User: The target is an RteC domain-containing protein from Sphingobacterium.

Target sequence: MKYPLNKIIDKIHHQEEKFLSNSSCLIDAAKQMTFYLQGLLSAVKKYVLNEDLKNDEEEVQFFRTIKPQILGRLIYYNKVYRIDTTYAVTNGKMY

Starting antibody Fv: VH: EVQLVESGGGLVQPGGSLRLSCAASGFTRPALAQSWVRQAPGKGLEWVSLINGIGESTYYADSVKGRFTISRDNSKNTLYLQMNSLRAEDTAVYYCARDGPFPYDPNSRVWGQGTLVTVSS VL: DIQMTQSPSSLSASVGDRVTITCQASQDIYTILNWYQQKPGKAPKLLIYDALNLRTGVPSRFSGSGSGTDFTFTISSLQPEDIATYYCQQSLDYPYTFGQGTKVEIK

All structures and binding effects here are computed rather than measured.

Numbering each chain sequentially, VH I54 rests on target I27 and Y81, and VL T31 on target P68 and Q69. Determine whether predicted binding rises after VH I54V with VL T31I.

Expert: No, it falls, so the starting design remains the parent sequence. No reliable pose emerges. Valine may reach its hydrophobic partners less well, or isoleucine may crowd its site.

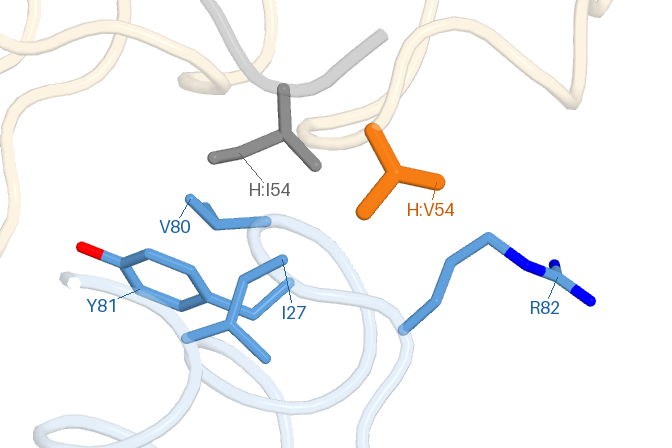
VH I54V near target I27, V80, Y81 and R82, with the old side chain gray, the new one orange and target residues blue. These views use one predicted model apiece and draw its polar contacts as dashes; the discussion ignores those that don't recur across predictions.

User: VH P101 touches target L20 and L26, and its backbone hydrogen-bonds to Y81. VL Y30 covers target P68, L71, G72 and I75. Would VH P101L with VL Y30T hurt binding?

Expert: Yes, it's predicted to hurt badly, and the parent stays. The model cannot place this variant confidently. Losing proline may loosen CDR-H3, while threonine probably covers less helix surface than tyrosine.

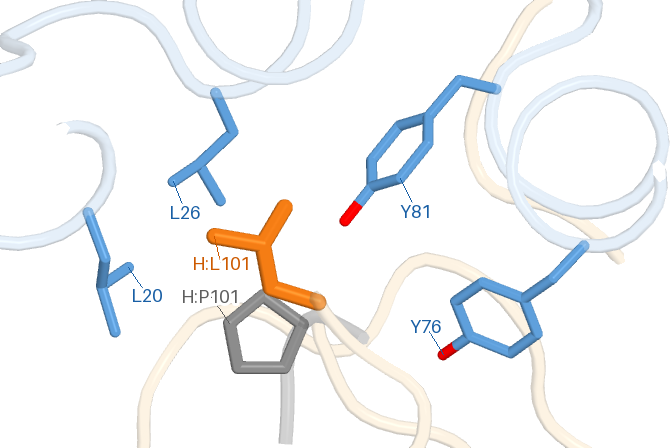
VH P101L near target L20, L26, Y76 and Y81.

User: VH G55 has no steady contact. VH Y104 touches target H13, E16 and R73 and hydrogen-bonds to E16 and Y77. Is VH G55L with VH Y104F harmful or helpful?

Expert: Helpful, the predictions say, and this becomes the parent sequence. VH L55 reaches target V80, Y81 and R82, and VH I54 gains target L26. VH F104, lacking the hydroxyl, keeps only target R73. Extra hydrophobic contact from CDR-H2 may outweigh the lost hydrogen bonds, though neither mutation is tested alone.

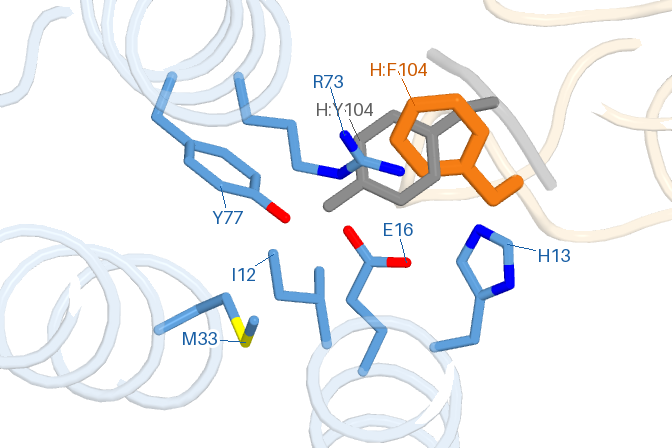
VH Y104F near target H13, E16, R73 and Y77.

User: VH P30 touches target L26, and VH P103 touches target Y76. Should I expect VH P30I with VH P103F to leave binding intact, or change it?

Expert: Expect it to stay about intact, so the parent is unchanged. VH I30 keeps target L26, and VH F103 adds target R73 to Y76, but VH L55 loses target V80. Both sites seem to accept larger hydrophobic groups without net benefit.

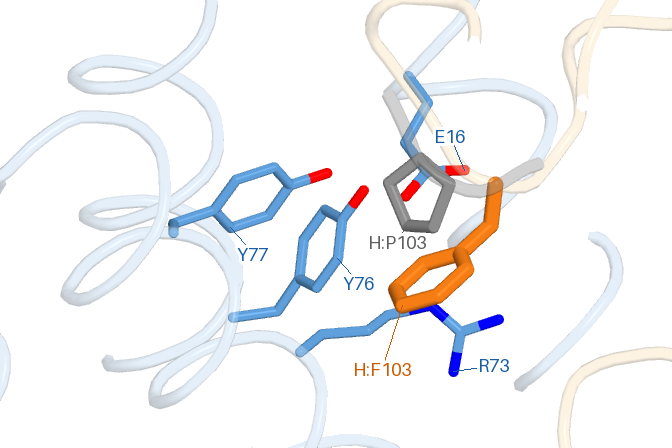
VH P103F near target E16, R73, Y76 and Y77.

User: VH N52 hydrogen-bonds to the target V80 backbone, and VL Y30 still lies across target P68, L71, G72 and I75. Determine whether binding rises after VH N52L with VL Y30Q.

Expert: No, predicted binding falls steeply, with no dependable pose, and both mutations are dropped. Leucine's side chain cannot hydrogen-bond and glutamine has no aromatic face, so either could be responsible.

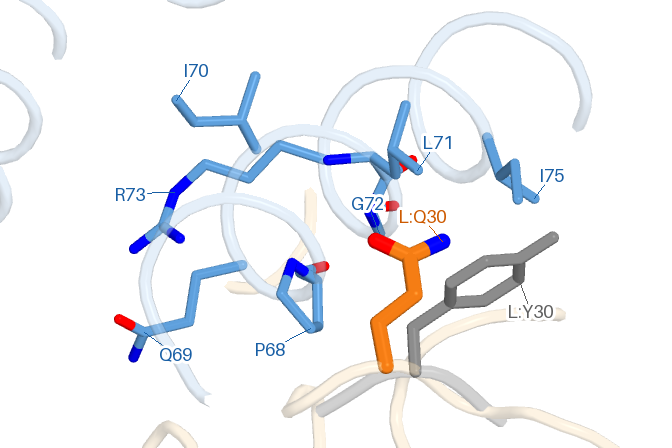
VL Y30Q, laid onto the earlier design's pose, near target P68, L71, G72 and I75.

User: VH F104 rests on target R73, and framework residue VL Y49 on target H13. Would VH F104R with VL Y49H hurt binding?

Expert: No, it should help, actually, and both are carried forward. VH R104 touches target H13 and forms salt bridges with D10 and E17, while VL H49 only grazes target H13. VH R29 gives up its own bridge to target E17. Arginine plausibly suits this acidic stretch, but the gain belongs to the pair.

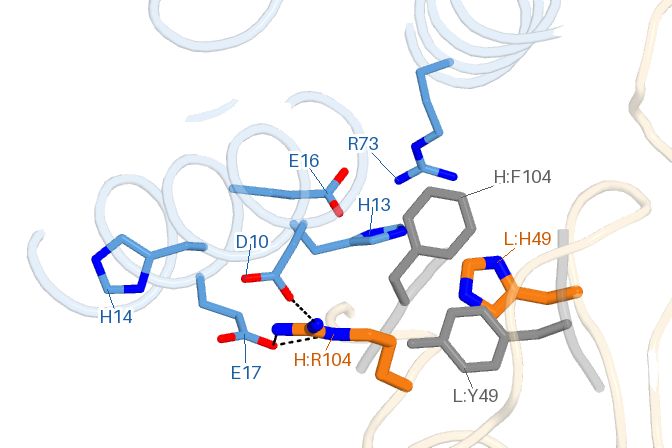
VH F104R and VL Y49H near target D10, H13, E17 and R73.

User: VH L32 sits against target V80 and Y81, and VL Y96 against target K79. Is VH L32F with VL Y96E harmful or helpful?

Expert: Very harmful, according to the model, so the parent stands. VH F32 keeps target V80 but trades Y81 for Y76. VL E96 forms a salt bridge with target K79, while VH R104 loses its bridge to target E17. The new ring may be too bulky, and the new charge pair does not rescue the design.

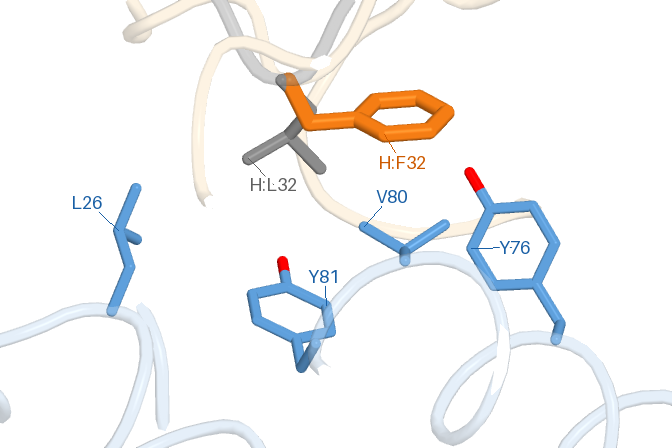
VH L32F near target L26, Y76, V80 and Y81.

User: VL L52 touches target Q69. Should I expect VL L52T, together with the same VH L32F, to leave binding intact, or change it?

Expert: Expect a large change for the worse; neither is kept. VH F32 again swaps target Y81 for Y76, and VL T52 hardly reaches target Q69. Two large drops sharing phenylalanine suggest it fits poorly, although each has a second mutation.

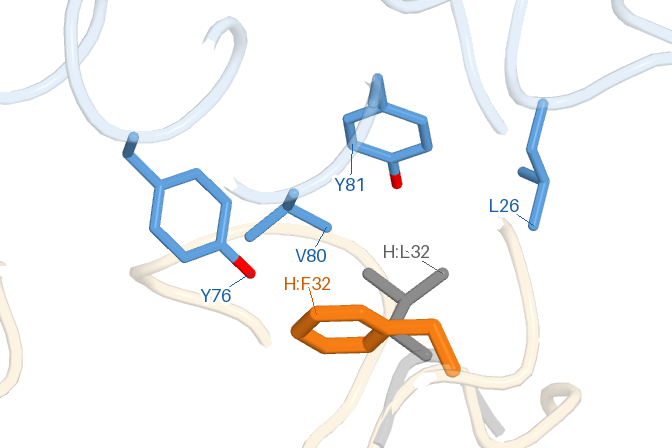
VH L32F near target L26, Y76, V80 and Y81.

User: VH F102 lies on target E17 and L20, and VL H49 just brushes target H13. Determine whether binding rises after VH F102I with VL H49Y.

Expert: No, it stays roughly flat in the prediction, and the parent is retained. VH I102 keeps both partners and adds target S21. VL Y49 touches and hydrogen-bonds to target H13, but salt bridges to target E17 and K79 disappear elsewhere. VH 102 may need hydrophobic bulk more than a ring.

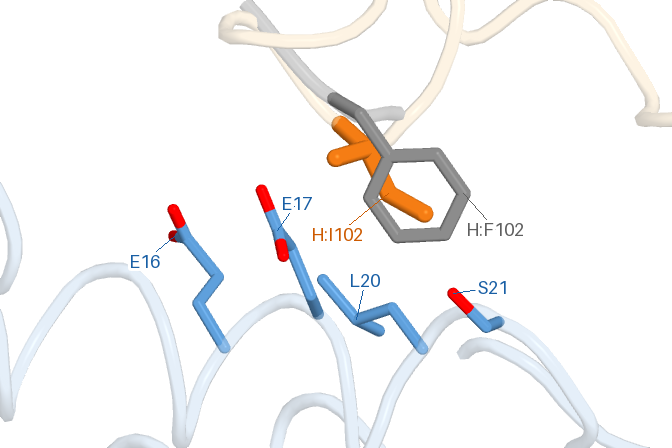
VH F102I near target E16, E17, L20 and S21.

User: In this parent, VL Y30 touches target I75, and VL L52 touches target Q69. Would VL Y30D with VL L52W hurt binding?

Expert: Yes, it's predicted to hurt severely, and the parent holds. No trustworthy pose results. As with threonine and glutamine at VL 30, the loss of tyrosine's broad face is a likely cause, though tryptophan could also crowd its site.

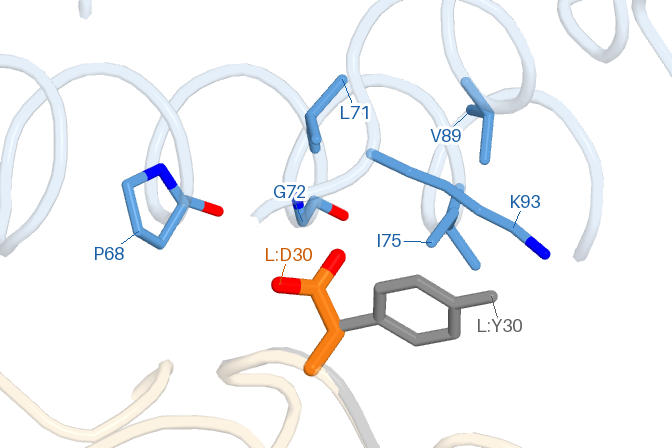
VL Y30D, laid onto the earlier design's pose, near target P68, L71, G72 and I75.

User: VH N52 hydrogen-bonds to the target V80 backbone, and the VL L92 backbone hydrogen-bonds to target K79. Is VH N52V with VL L92Q harmful or helpful?

Expert: Strongly harmful, by prediction, so both are discarded. The pose is too uncertain to give contacts. Glutamine could in principle keep a backbone bond, whereas valine cannot replace asparagine's amide, which makes VH 52 the likelier cause.

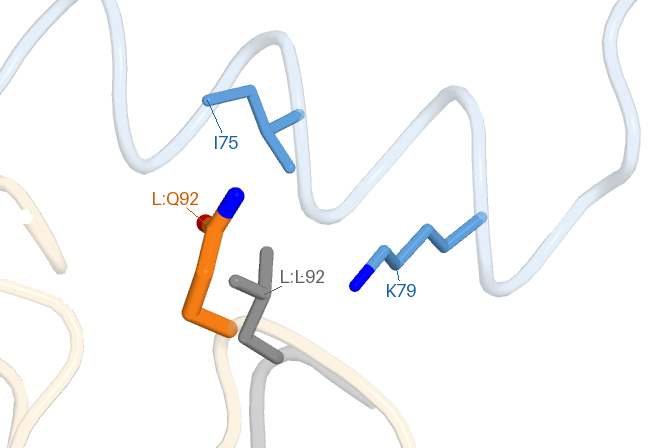
VL L92Q near target I75 and K79.

User: VH R104 pairs with target D10 and E17 and touches H13. VL N53 touches target H13 and hydrogen-bonds to it and Q69. Should I expect VH R104W with VL N53H to leave binding intact, or change it?

Expert: Expect it to become much worse; the parent stays. The pose shifts, with VH W104 lying against target E16, R73, Y76 and Y77 and hydrogen-bonding to E16. VL H53 touches target I9 and H13 but loses both hydrogen bonds. Tryptophan's bulk or those missing polar links may unsettle the fit.

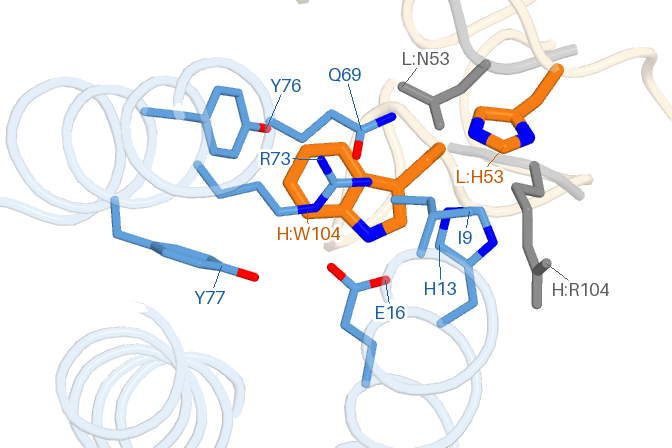
VH R104W and VL N53H near target H13, E16, Q69, R73, Y76 and Y77.

User: VH N52 still bonds to the target V80 backbone, and VH I54 touches target I27 and Y81. Determine whether binding rises after VH N52G with VH I54V.

Expert: No, computed binding falls sharply, and neither is adopted. The binder shifts, VH G52 has no lasting contact, and VH V54 keeps only target I27. Together with the earlier steps, this suggests CDR-H2 relies on asparagine's hydrogen bond and perhaps isoleucine's reach.

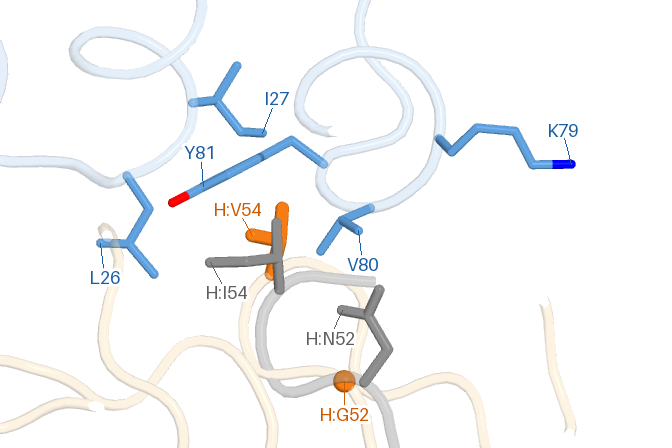
VH N52G and VH I54V near target I27, V80 and Y81.

User: VH L32 touches target V80 and Y81. VL T31 touches target P68 and hydrogen-bonds to its backbone. Would VH L32P with VL T31A hurt binding?

Expert: No, it should help, and this becomes the parent sequence. VH P32 keeps only target V80, while VH L55 gains target V80 and Y81. VL A31 touches target P68 and Q69 without the hydrogen bond. Smaller side chains may let the loops seat better, even though the salt bridges from VH R104 to target E17 and VL D93 to target K79 are lost.

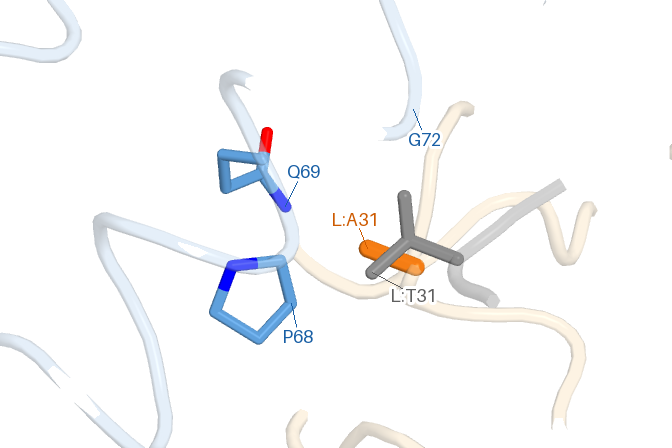
VL T31A near target P68, Q69 and G72.

User: VH P32 touches target V80, and VH R104 now touches just target H13. Is VH P32V with VH R104N harmful or helpful?

Expert: Neither, apparently: predicted binding is about level, and the parent remains. VH V32 keeps target V80, and VH N104 touches and hydrogen-bonds to target H13. Compactness seems to matter more than proline itself at VH 32, and positive charge looks dispensable at VH 104.

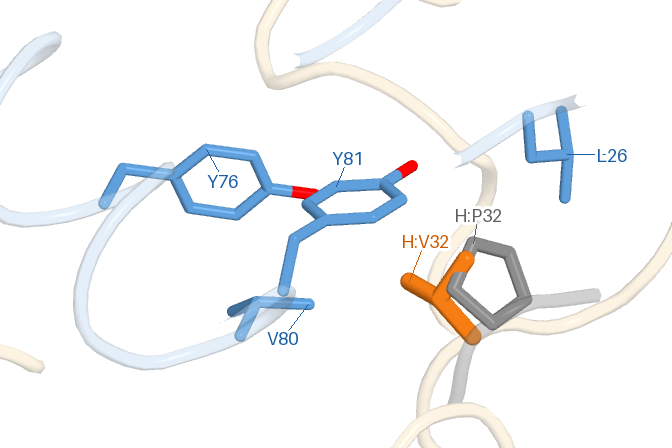
VH P32V near target L26, Y76, V80 and Y81.

User: Which design is best overall?

Expert: The one carrying VH L32P, G55L and Y104R with VL T31A and Y49H. It is predicted to bind far better than the start, with a confidently modelled interface.

Its sequence: VH: EVQLVESGGGLVQPGGSLRLSCAASGFTRPAPAQSWVRQAPGKGLEWVSLINGILESTYYADSVKGRFTISRDNSKNTLYLQMNSLRAEDTAVYYCARDGPFPRDPNSRVWGQGTLVTVSS VL: DIQMTQSPSSLSASVGDRVTITCQASQDIYAILNWYQQKPGKAPKLLIHDALNLRTGVPSRFSGSGSGTDFTFTISSLQPEDIATYYCQQSLDYPYTFGQGTKVEIK

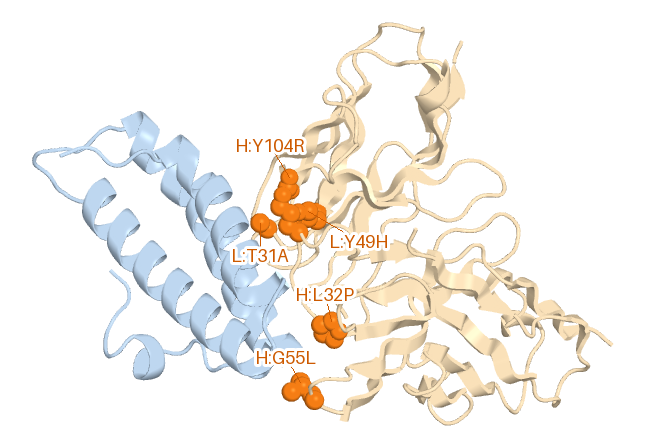
The whole final complex, with the target pale blue, the binder pale orange and side chains that differ from the start as orange spheres.

User: What does this target want from a binder?

Expert: Every step changes two residues, so preferences at single positions are inferences. The predictions favor hydrophobic cover over target L26, I27, V80 and Y81, supplied by VH P101, I54 and L55, with a compact proline or valine at VH 32. They also favor VH N52 bonding to the target V80 backbone, and phenylalanine or isoleucine at VH 102 against target L20.

Along target P68 to I75, they favor aromatic VL Y30 beside a small VL 31. Around target H13 and Q69, they favor polar partners: VL N53, and arginine or asparagine at VH 104. The best design also keeps VL D50 paired with target R73, a contact no step tests.

The predictions argue against replacing VH N52, VH P101 or VL Y30, shortening VH I54, or adding bulk with VH F32, VH W104 or VL I31. A new salt bridge alone does not guarantee better predicted binding.